Designing a minibinder for Stage V sporulation protein S

The starting design is a 67-residue minibinder that lays two helices against Stage V sporulation protein S from Bacillales.

Target sequence: MLLFESYFYLALARFLKGRPFSKIAPSLGNKMAETTFALNASEKEALMGISQAIHLMSRYTFWESQCLVKAIAAMKMLERRQIESTLYLGTAKDEKGEFIAHAWLRSGPFYVTGSEGMERFTVVNKFAKRIESGM

Starting binder sequence: SELEKKISKVEDQLGETFLQIMDVVGSGDESEKTKKKYKRLDEKMDELLEEEKELKEELAEEEAANQ

Structure prediction before any mutation:
Amino acid sequence: MLLFESYFYLALARFLKGRPFSKIAPSLGNKMAETTFALNASEKEALMGISQAIHLMSRYTFWESQCLVKAIAAMKMLERRQIESTLYLGTAKDEKGEFIAHAWLRSGPFYVTGSEGMERFTVVNKFAKRIESGM
Amino acid sequence: SELEKKISKVEDQLGETFLQIMDVVGSGDESEKTKKKYKRLDEKMDELLEEEKELKEELAEEEAANQ
């Protein structure tokens, strides 16, 4: 179940990534905002399962699954389950002093995708994908 | 405010530049065309980050003066 879903969203995310930033940014969430860091134990199993499914399935797609593609796919899988998340876009400078880019996704205190090395990066954009409440 | 609009525009440009850098680095293409594109993107990222910093400092000063 999760593996087929992750494959679909990895494909969709790769398509979205190829469009101009102005076209995809609204779908990523509230610009320059963050969701809660508070733990929601009821969501933990879904977070772990989606993280594992994205990681595993990205090895089997016939297209390269970059960190941004993985983060967007995970974000949409979580949105489908009414779980909010924050997407981060960050840059760092490599040993030559040139910019490199990384993207990662967080939900509550858990980093669902892209956590490896994220501390080296400075956030340049972030998007809070919030779930419309019964407000 | 006018400053918030300018900051929002810079943040949009940062996002676009981010995507292009990610594509270039991820491609592994070492052609001269790609290296020149990367150099332009690298310079643009420096400029945008500096511009954003300056605008946010101005906004912070404006907000402090209004208190």
């Amino acid at each position: 179940m999760l593996l087929f879903e992750s494959y679909f969203y990895l494909a969709l995310a790769r398509f979205l990534k190829g469009r101009p930033f102005s076209k995809i940014a609204p779908s990523l969430g509230n610009k320059m905002a963050e969701t809660t860091f508070a733990l929601n134990a009821s969501e933990k199993e879904a977070l772990m399962g989606i993280s594992q499914a994205i990681h595993l399935m990205s090895r089997y797609t016939f297209w390269e699954s970059q960190c941004l593609v993985k983060a967007i796919a995970a974000m949409k899988m979580l949105e489908r389950r009414q779980i909010e998340s924050t997407l981060y876009l960050g840059t760092a400078k490599d040993e030559k002093g040139e910019f490199i880019a990384h993207a990662w996704l967080r939900s509550g205190p858990f980093y669902v995708t892209g956590s490896e090395g994220m501390e080296r990066f400075t956030v340049v954009n972030k998007f809070a994908k919030r779930i419309e409440s019964g407000m | 405010s006018e400053l918030e609009k300018k900051i929002s525009k810079v943040e949009d440009q940062l996002g676009e530049t981010f995507l292009q850098i990610m594509d270039v680095v991820g491609s592994g293409d070492e052609s001269e065309k790609t290296k020149k594109k990367y150099k332009r993107l690298d310079e643009k990222m420096d400029e945008l980050l500096e511009e954003e910093k300056e605008l946010k400092e101005e906004l912070a000063e404006e907000e402090a003066a209004n208190q």

The binder's first helix sets Phe18, Leu19 and Met22 against a largely nonpolar surface that includes target Phe21, Leu68, Leu89 and Ala101. On either side, binder Asp12 and Asp23 form salt bridges with target Lys31 and Lys17. The second helix gathers around target Phe99, meeting both its ring and its backbone.

All structures and binding effects here are computed, and none has been tested by experiment. Each candidate makes one or more swaps in the parent, the best design so far.

1. Q: What do S8W and D46I do together? Binder Ser8 hydrogen-bonds to target Lys31, while binder Asp46 pairs with target Lys93 and touches Phe99. A: The candidate ranks far worse. The binder cannot be placed reliably, so no contacts explain the result. Both swaps remove polar groups, but neither can be blamed alone.

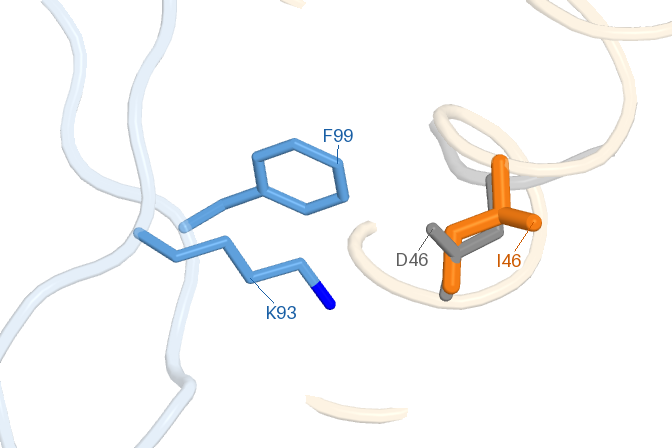
D46I beside target Lys93 and Phe99, with the old side chain gray, the new one orange and target residues blue. Only one of the repeated predictions is pictured each time, with dashes for its possible hydrogen bonds; a bond that most other predictions lack is treated as absent in the text.

2. Q: How about Y38F with L49Y? Binder Tyr38 rests on target Glu98 and hydrogen-bonds to the Phe99 backbone, and binder Leu49 also touches Phe99. A: Predicted affinity is far lower, and no dependable binding arrangement emerges. The lost hydroxyl at 38 or the added bulk at 49 could be responsible.

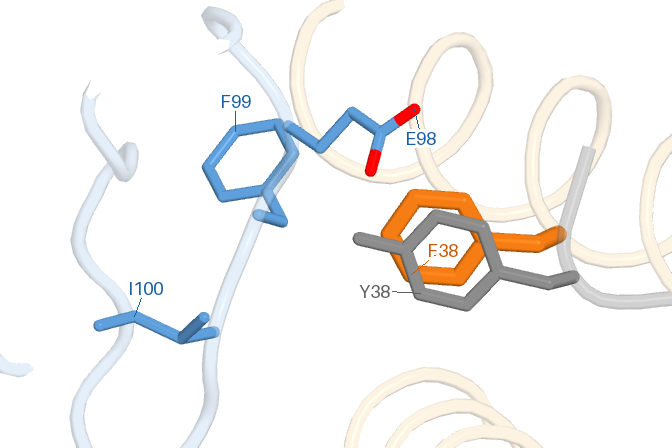
Y38F near target Glu98, Phe99 and Ile100.

3. Q: What if Y38H alone replaces that tyrosine at target Glu98 and Phe99? A: This ranks far better and becomes the parent. His38 keeps both interactions, while binder Val25 now reaches target Ile100 and binder Asp42 settles against Phe99. A smaller ring that still hydrogen-bonds may let the helices sit closer.

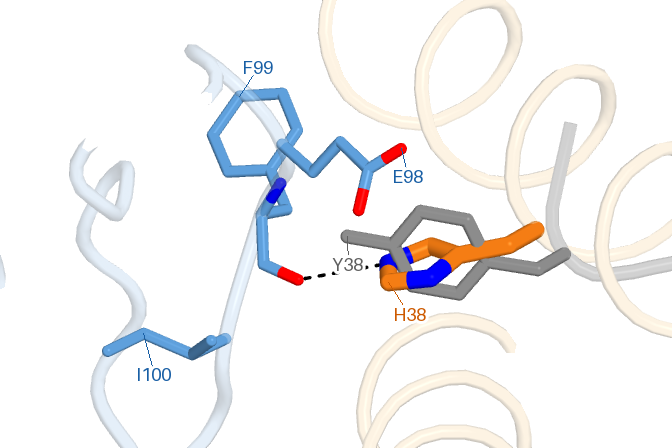
Y38H near target Glu98, Phe99 and Ile100.

4. Q: Binder Asp46 forms a salt bridge with target Lys93 and leans on Phe99. What does D46S do? A: It is predicted to be neutral, so the parent stays. Ser46 loses the bridge and only grazes Phe99, suggesting that these contacts add little.

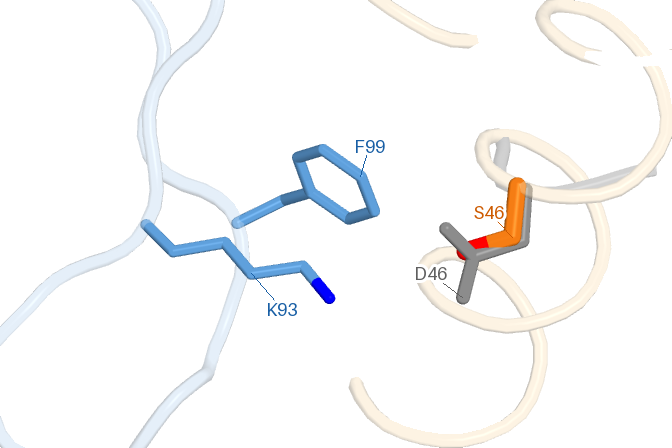
D46S with target Lys93 and Phe99.

5. Q: Binder Asp42 lies against target Glu98 and Phe99, hydrogen-bonding to the latter's backbone. How does D42R fare? A: It ranks far worse, with no trustworthy placement on the target. Arginine might seem a natural partner for Glu98, but it may be too long to fit here.

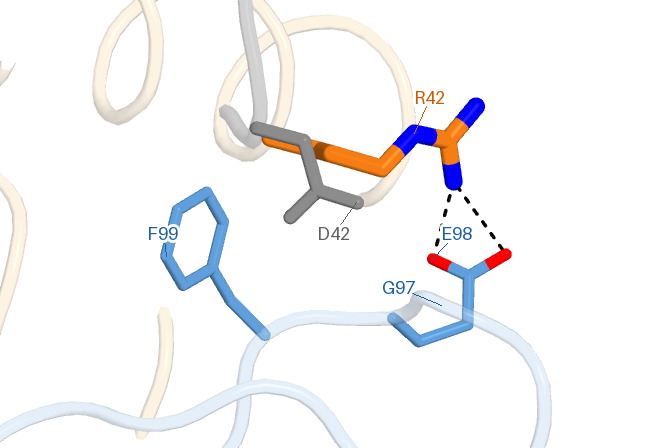
D42R with target Gly97, Glu98 and Phe99.

6. Q: What about D42Y, which puts a phenol ring where the aspartate meets target Glu98 and Phe99? A: The swap is predicted to impair binding severely. The binder's position is again uncertain. Tyrosine can hydrogen-bond, so its size is a plausible obstacle.

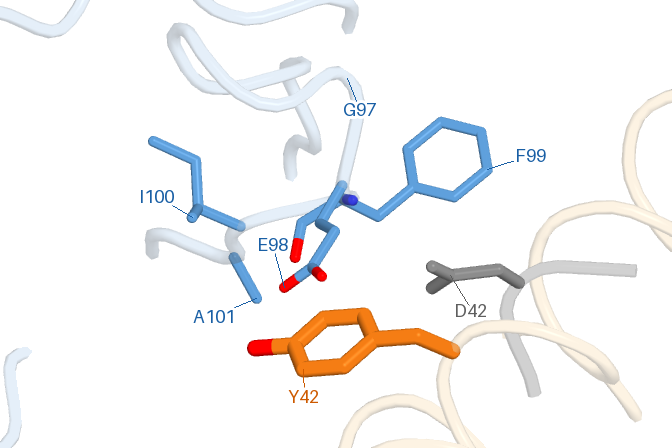
D42Y along target residues Gly97 to Ala101.

7. Q: And D42F, a purely nonpolar ring at the same contact with target Glu98 and Phe99? A: Predicted affinity is far lower, and there is no reliable complex to inspect. Charged, polar and nonpolar replacements have now fared alike, which points to their shared bulk.

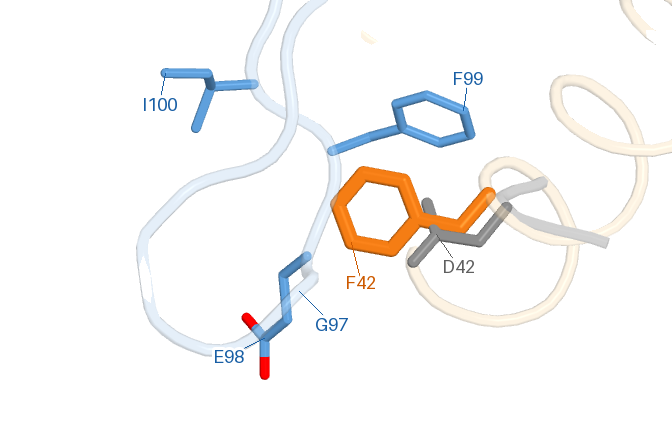
D42F along target residues Gly97 to Ile100.

8. Q: What happens when D42S accompanies M45H? Binder Asp42 contacts target Glu98 and Phe99, and binder Met45 lies on target Thr91 and Phe99. A: The pair is predicted to improve binding, and both swaps join Y38H in the parent. Ser42 keeps the hydrogen bond to the Phe99 backbone. His45 retains the methionine's contacts, hydrogen-bonds to Thr91 and reaches target Val124, while binder His38 gains a hydrogen bond to Glu98. These additions may explain the gain, though neither swap is tested alone.

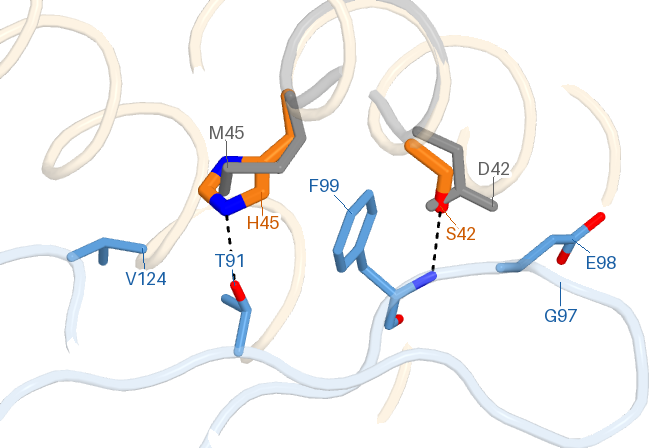
M45H and D42S with target Thr91, Glu98, Phe99 and Val124.

9. Q: Binder Lys39 only brushes target Glu98. What comes of K39N? A: The ranking is about the same, and the swap is not kept. Asn39 hydrogen-bonds to Glu98, but that bond may merely replace one with water.

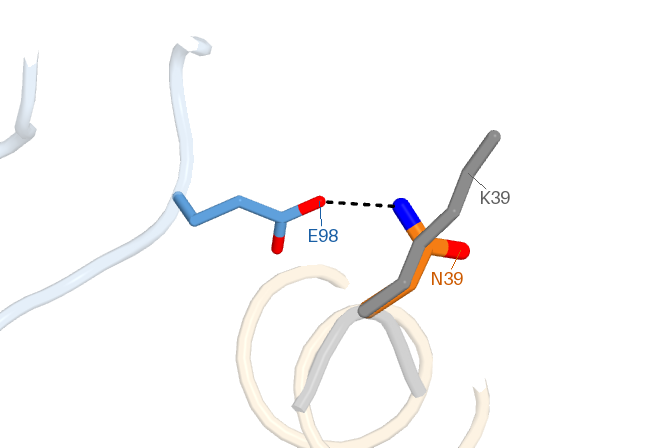
K39N beside target Glu98.

10. Q: Binder Met22 nestles among target Lys17, Gln66, Cys67, Leu68, Ala101 and His102. How does M22F compare? A: It ranks worse. Phe22 keeps the other neighbors but loses His102. A flexible methionine probably follows this uneven surface better than a rigid ring does.

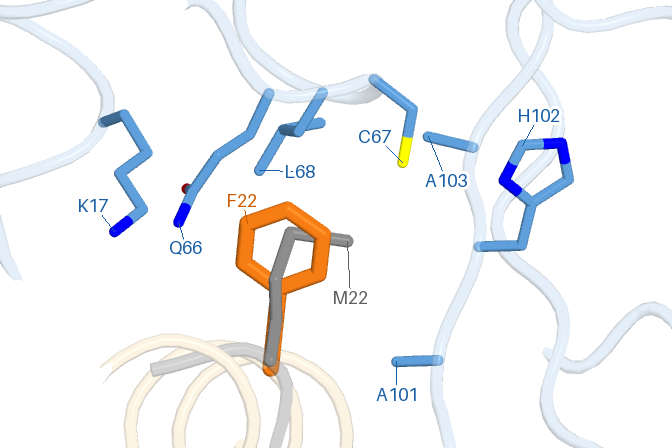
M22F among target Lys17, Gln66, Cys67, Leu68, Ala101 and His102.

11. Q: What does S8D do to the binder serine that hydrogen-bonds with target Lys31? A: Predicted affinity is essentially unchanged, so Ser8 stays. Asp8 keeps the backbone hydrogen bond and makes a salt bridge with Lys31. The cost of drawing charges away from water may offset their attraction.

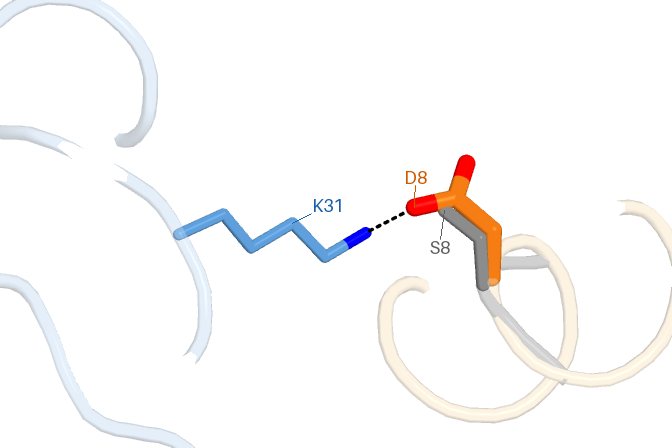
S8D beside target Lys31.

12. Q: With Ser42 and His45 now in the parent, how does D46S fare, given that Asp46 still contacts target Lys93 and Phe99? A: It again ranks level with the parent and is set aside. The bridge disappears and Ser46 scarcely meets Phe99, so the aspartate seems dispensable in this setting too.

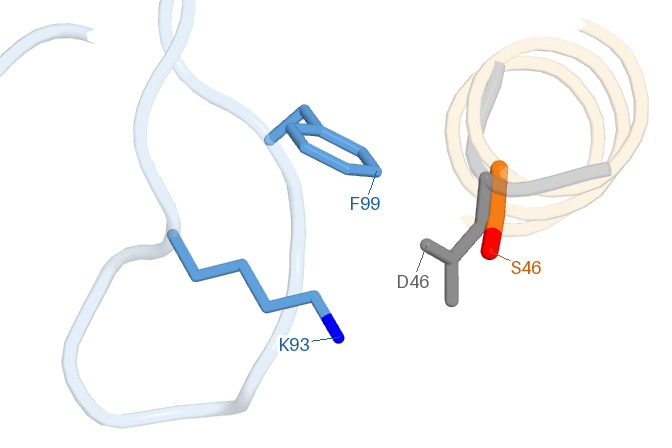
D46S with target Lys93 and Phe99.

13. Q: Binder His45 hydrogen-bonds to target Thr91 and also touches Phe99 and Val124. What follows from H45W? A: The swap is predicted to be strongly deleterious. Trp45 keeps those neighbors but loses the hydrogen bond. On the first helix, binder Ser8 releases target Lys31, binder Glu11 trades target Met32 for a salt bridge with Lys31, and binder Phe18 picks up Thr91 and Val124. The larger ring seems to shift how the whole binder sits.

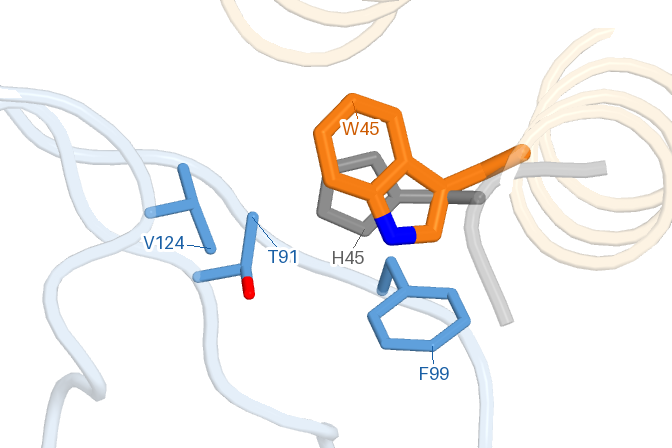
H45W with target Thr91, Phe99 and Val124.

14. Q: Binder Glu16 rests on target Phe21 and hydrogen-bonds to its backbone. What is the effect of E16V? A: It is predicted to be neutral and is not carried forward. Val16 still touches Phe21 without the hydrogen bond, so nonpolar contact may be enough here.

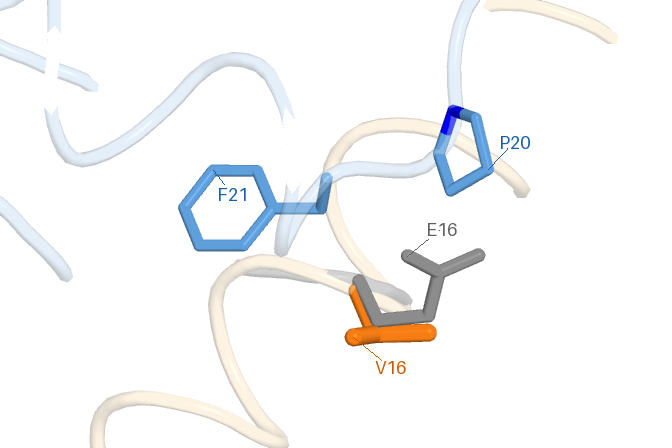
E16V beside target Pro20 and Phe21.

15. Q: What about M22G with S42P? Binder Met22 fills the site around target Leu68 and Ala101, while binder Ser42 touches target Glu98 and bonds to the Phe99 backbone. A: This candidate ranks far worse. Gly22 makes only glancing contact with target Gln66 and Ala101, and Pro42 touches Phe99 without hydrogen-bonding. Binder His38 loses its hold on Glu98 and Phe99, although binder Glu11 gains contact with target Lys31. Glycine likely leaves a cavity, and either swap could disturb its helix, so their effects cannot be separated.

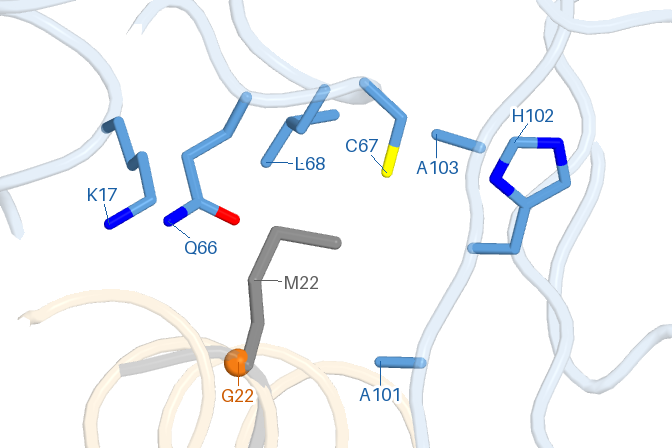
M22G among target Lys17, Gln66, Cys67, Leu68, Ala101 and His102.

16. Q: How does K39Q do, where the binder's lysine just skims target Glu98? A: Predicted affinity holds steady, and the parent keeps Lys39. Gln39 hardly engages Glu98 either. Together with K39N, this suggests a peripheral position.

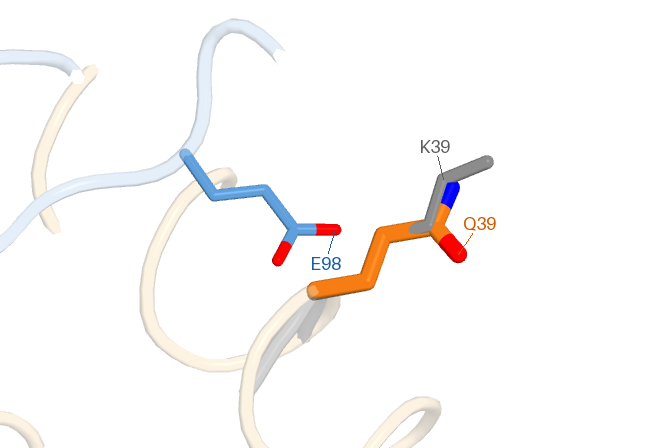
K39Q beside target Glu98.

17. Q: Binder Gly15 makes a backbone hydrogen bond to target Asn125, and binder Leu49 leans on target Phe99. What do G15F and L49V do together? A: They are predicted to impair binding greatly. Phe15 meets target Phe21, Ile24 and Leu89 but gives up Asn125, and Val49 has no consistent contact. As with H45W, binder Ser8 lets go of target Lys31 and binder Glu11 switches from target Met32 to Lys31. Binder Phe18 and Asp23 gain contacts with target Thr91 and Gln66, respectively. The new ring may wedge the first helix out of place, but the shorter side chain at 49 could also contribute.

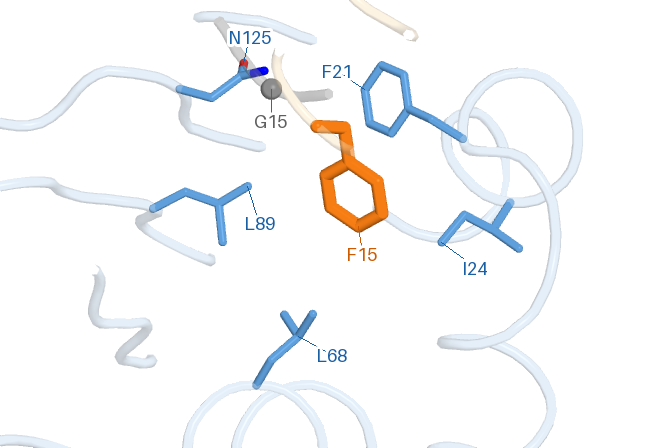
G15F with target Phe21, Ile24, Leu68, Leu89 and Asn125.

18. Q: What if D46M puts a nonpolar chain where the aspartate meets target Lys93 and Phe99? A: It ranks alongside the parent, which stays. Met46 touches Phe99 with no salt bridge, further evidence that the charge pair contributes little.

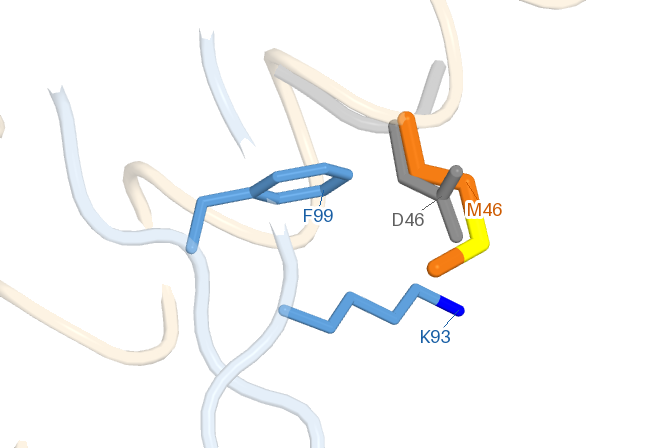
D46M with target Lys93 and Phe99.

19. Q: And D46A, which trims that same partner of target Lys93 and Phe99 to a methyl group? A: Binding is predicted to be about the same, so Asp46 remains. Ala46 still touches Phe99. Target Glu98 gains contact with binder Lys39 and hydrogen-bonds to binder Ser42 instead of His38, a rearrangement that may roughly balance out.

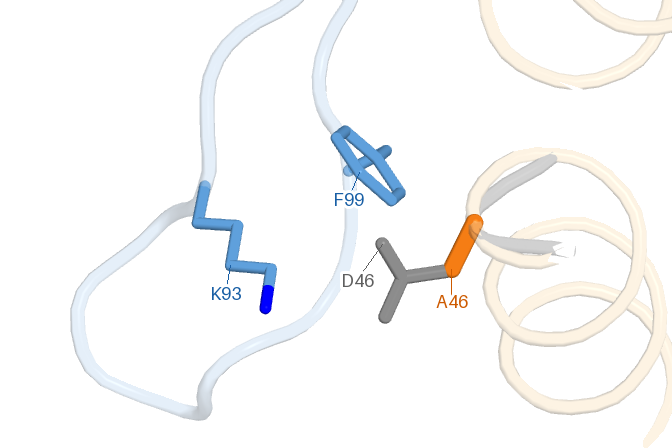
D46A with target Lys93 and Phe99.

The best design overall is candidate 8, carrying Y38H, D42S and M45H. It ranks far better than the start, and its interface is predicted with confidence.

Final binder sequence: SELEKKISKVEDQLGETFLQIMDVVGSGDESEKTKKKHKRLSEKHDELLEEEKELKEELAEEEAANQ

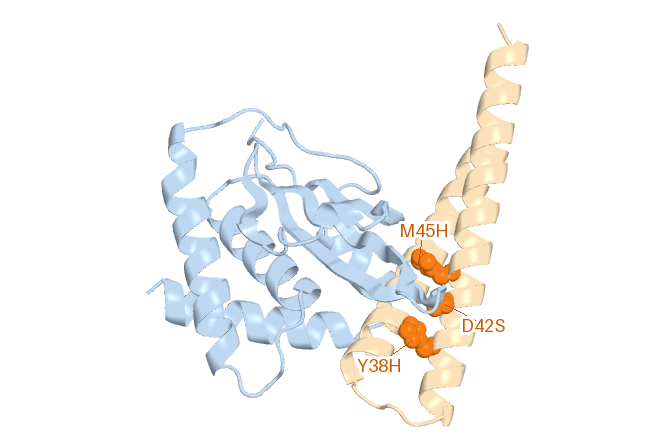
The final complex, with the target pale blue, the binder pale orange and side chains that differ from the start as orange spheres.

So what does this target want from a binder? On the first helix, the predictions favor a flexible nonpolar side chain at 22, with methionine preferred to phenylalanine. Binder Phe18, Leu19, Ile21 and Val25 complete that nonpolar face, flanked by the Asp12 and Asp23 salt bridges, though none of these is varied. Keeping Gly15, and Leu49 on the second helix, looks prudent, but the evidence comes only from paired swaps.

On the second helix, the predictions favor compact hydrogen-bonding residues facing target Thr91, Glu98 and Phe99: histidine at 38, serine or aspartate at 42, and histidine at 45. Binder positions 8, 16, 39 and 46 tolerate the single swaps tried, and adding or removing a polar contact there makes little predicted difference. The modeled results argue against arginine or aromatic rings at 42, tryptophan at 45, and the combination of glycine at 22 with proline at 42.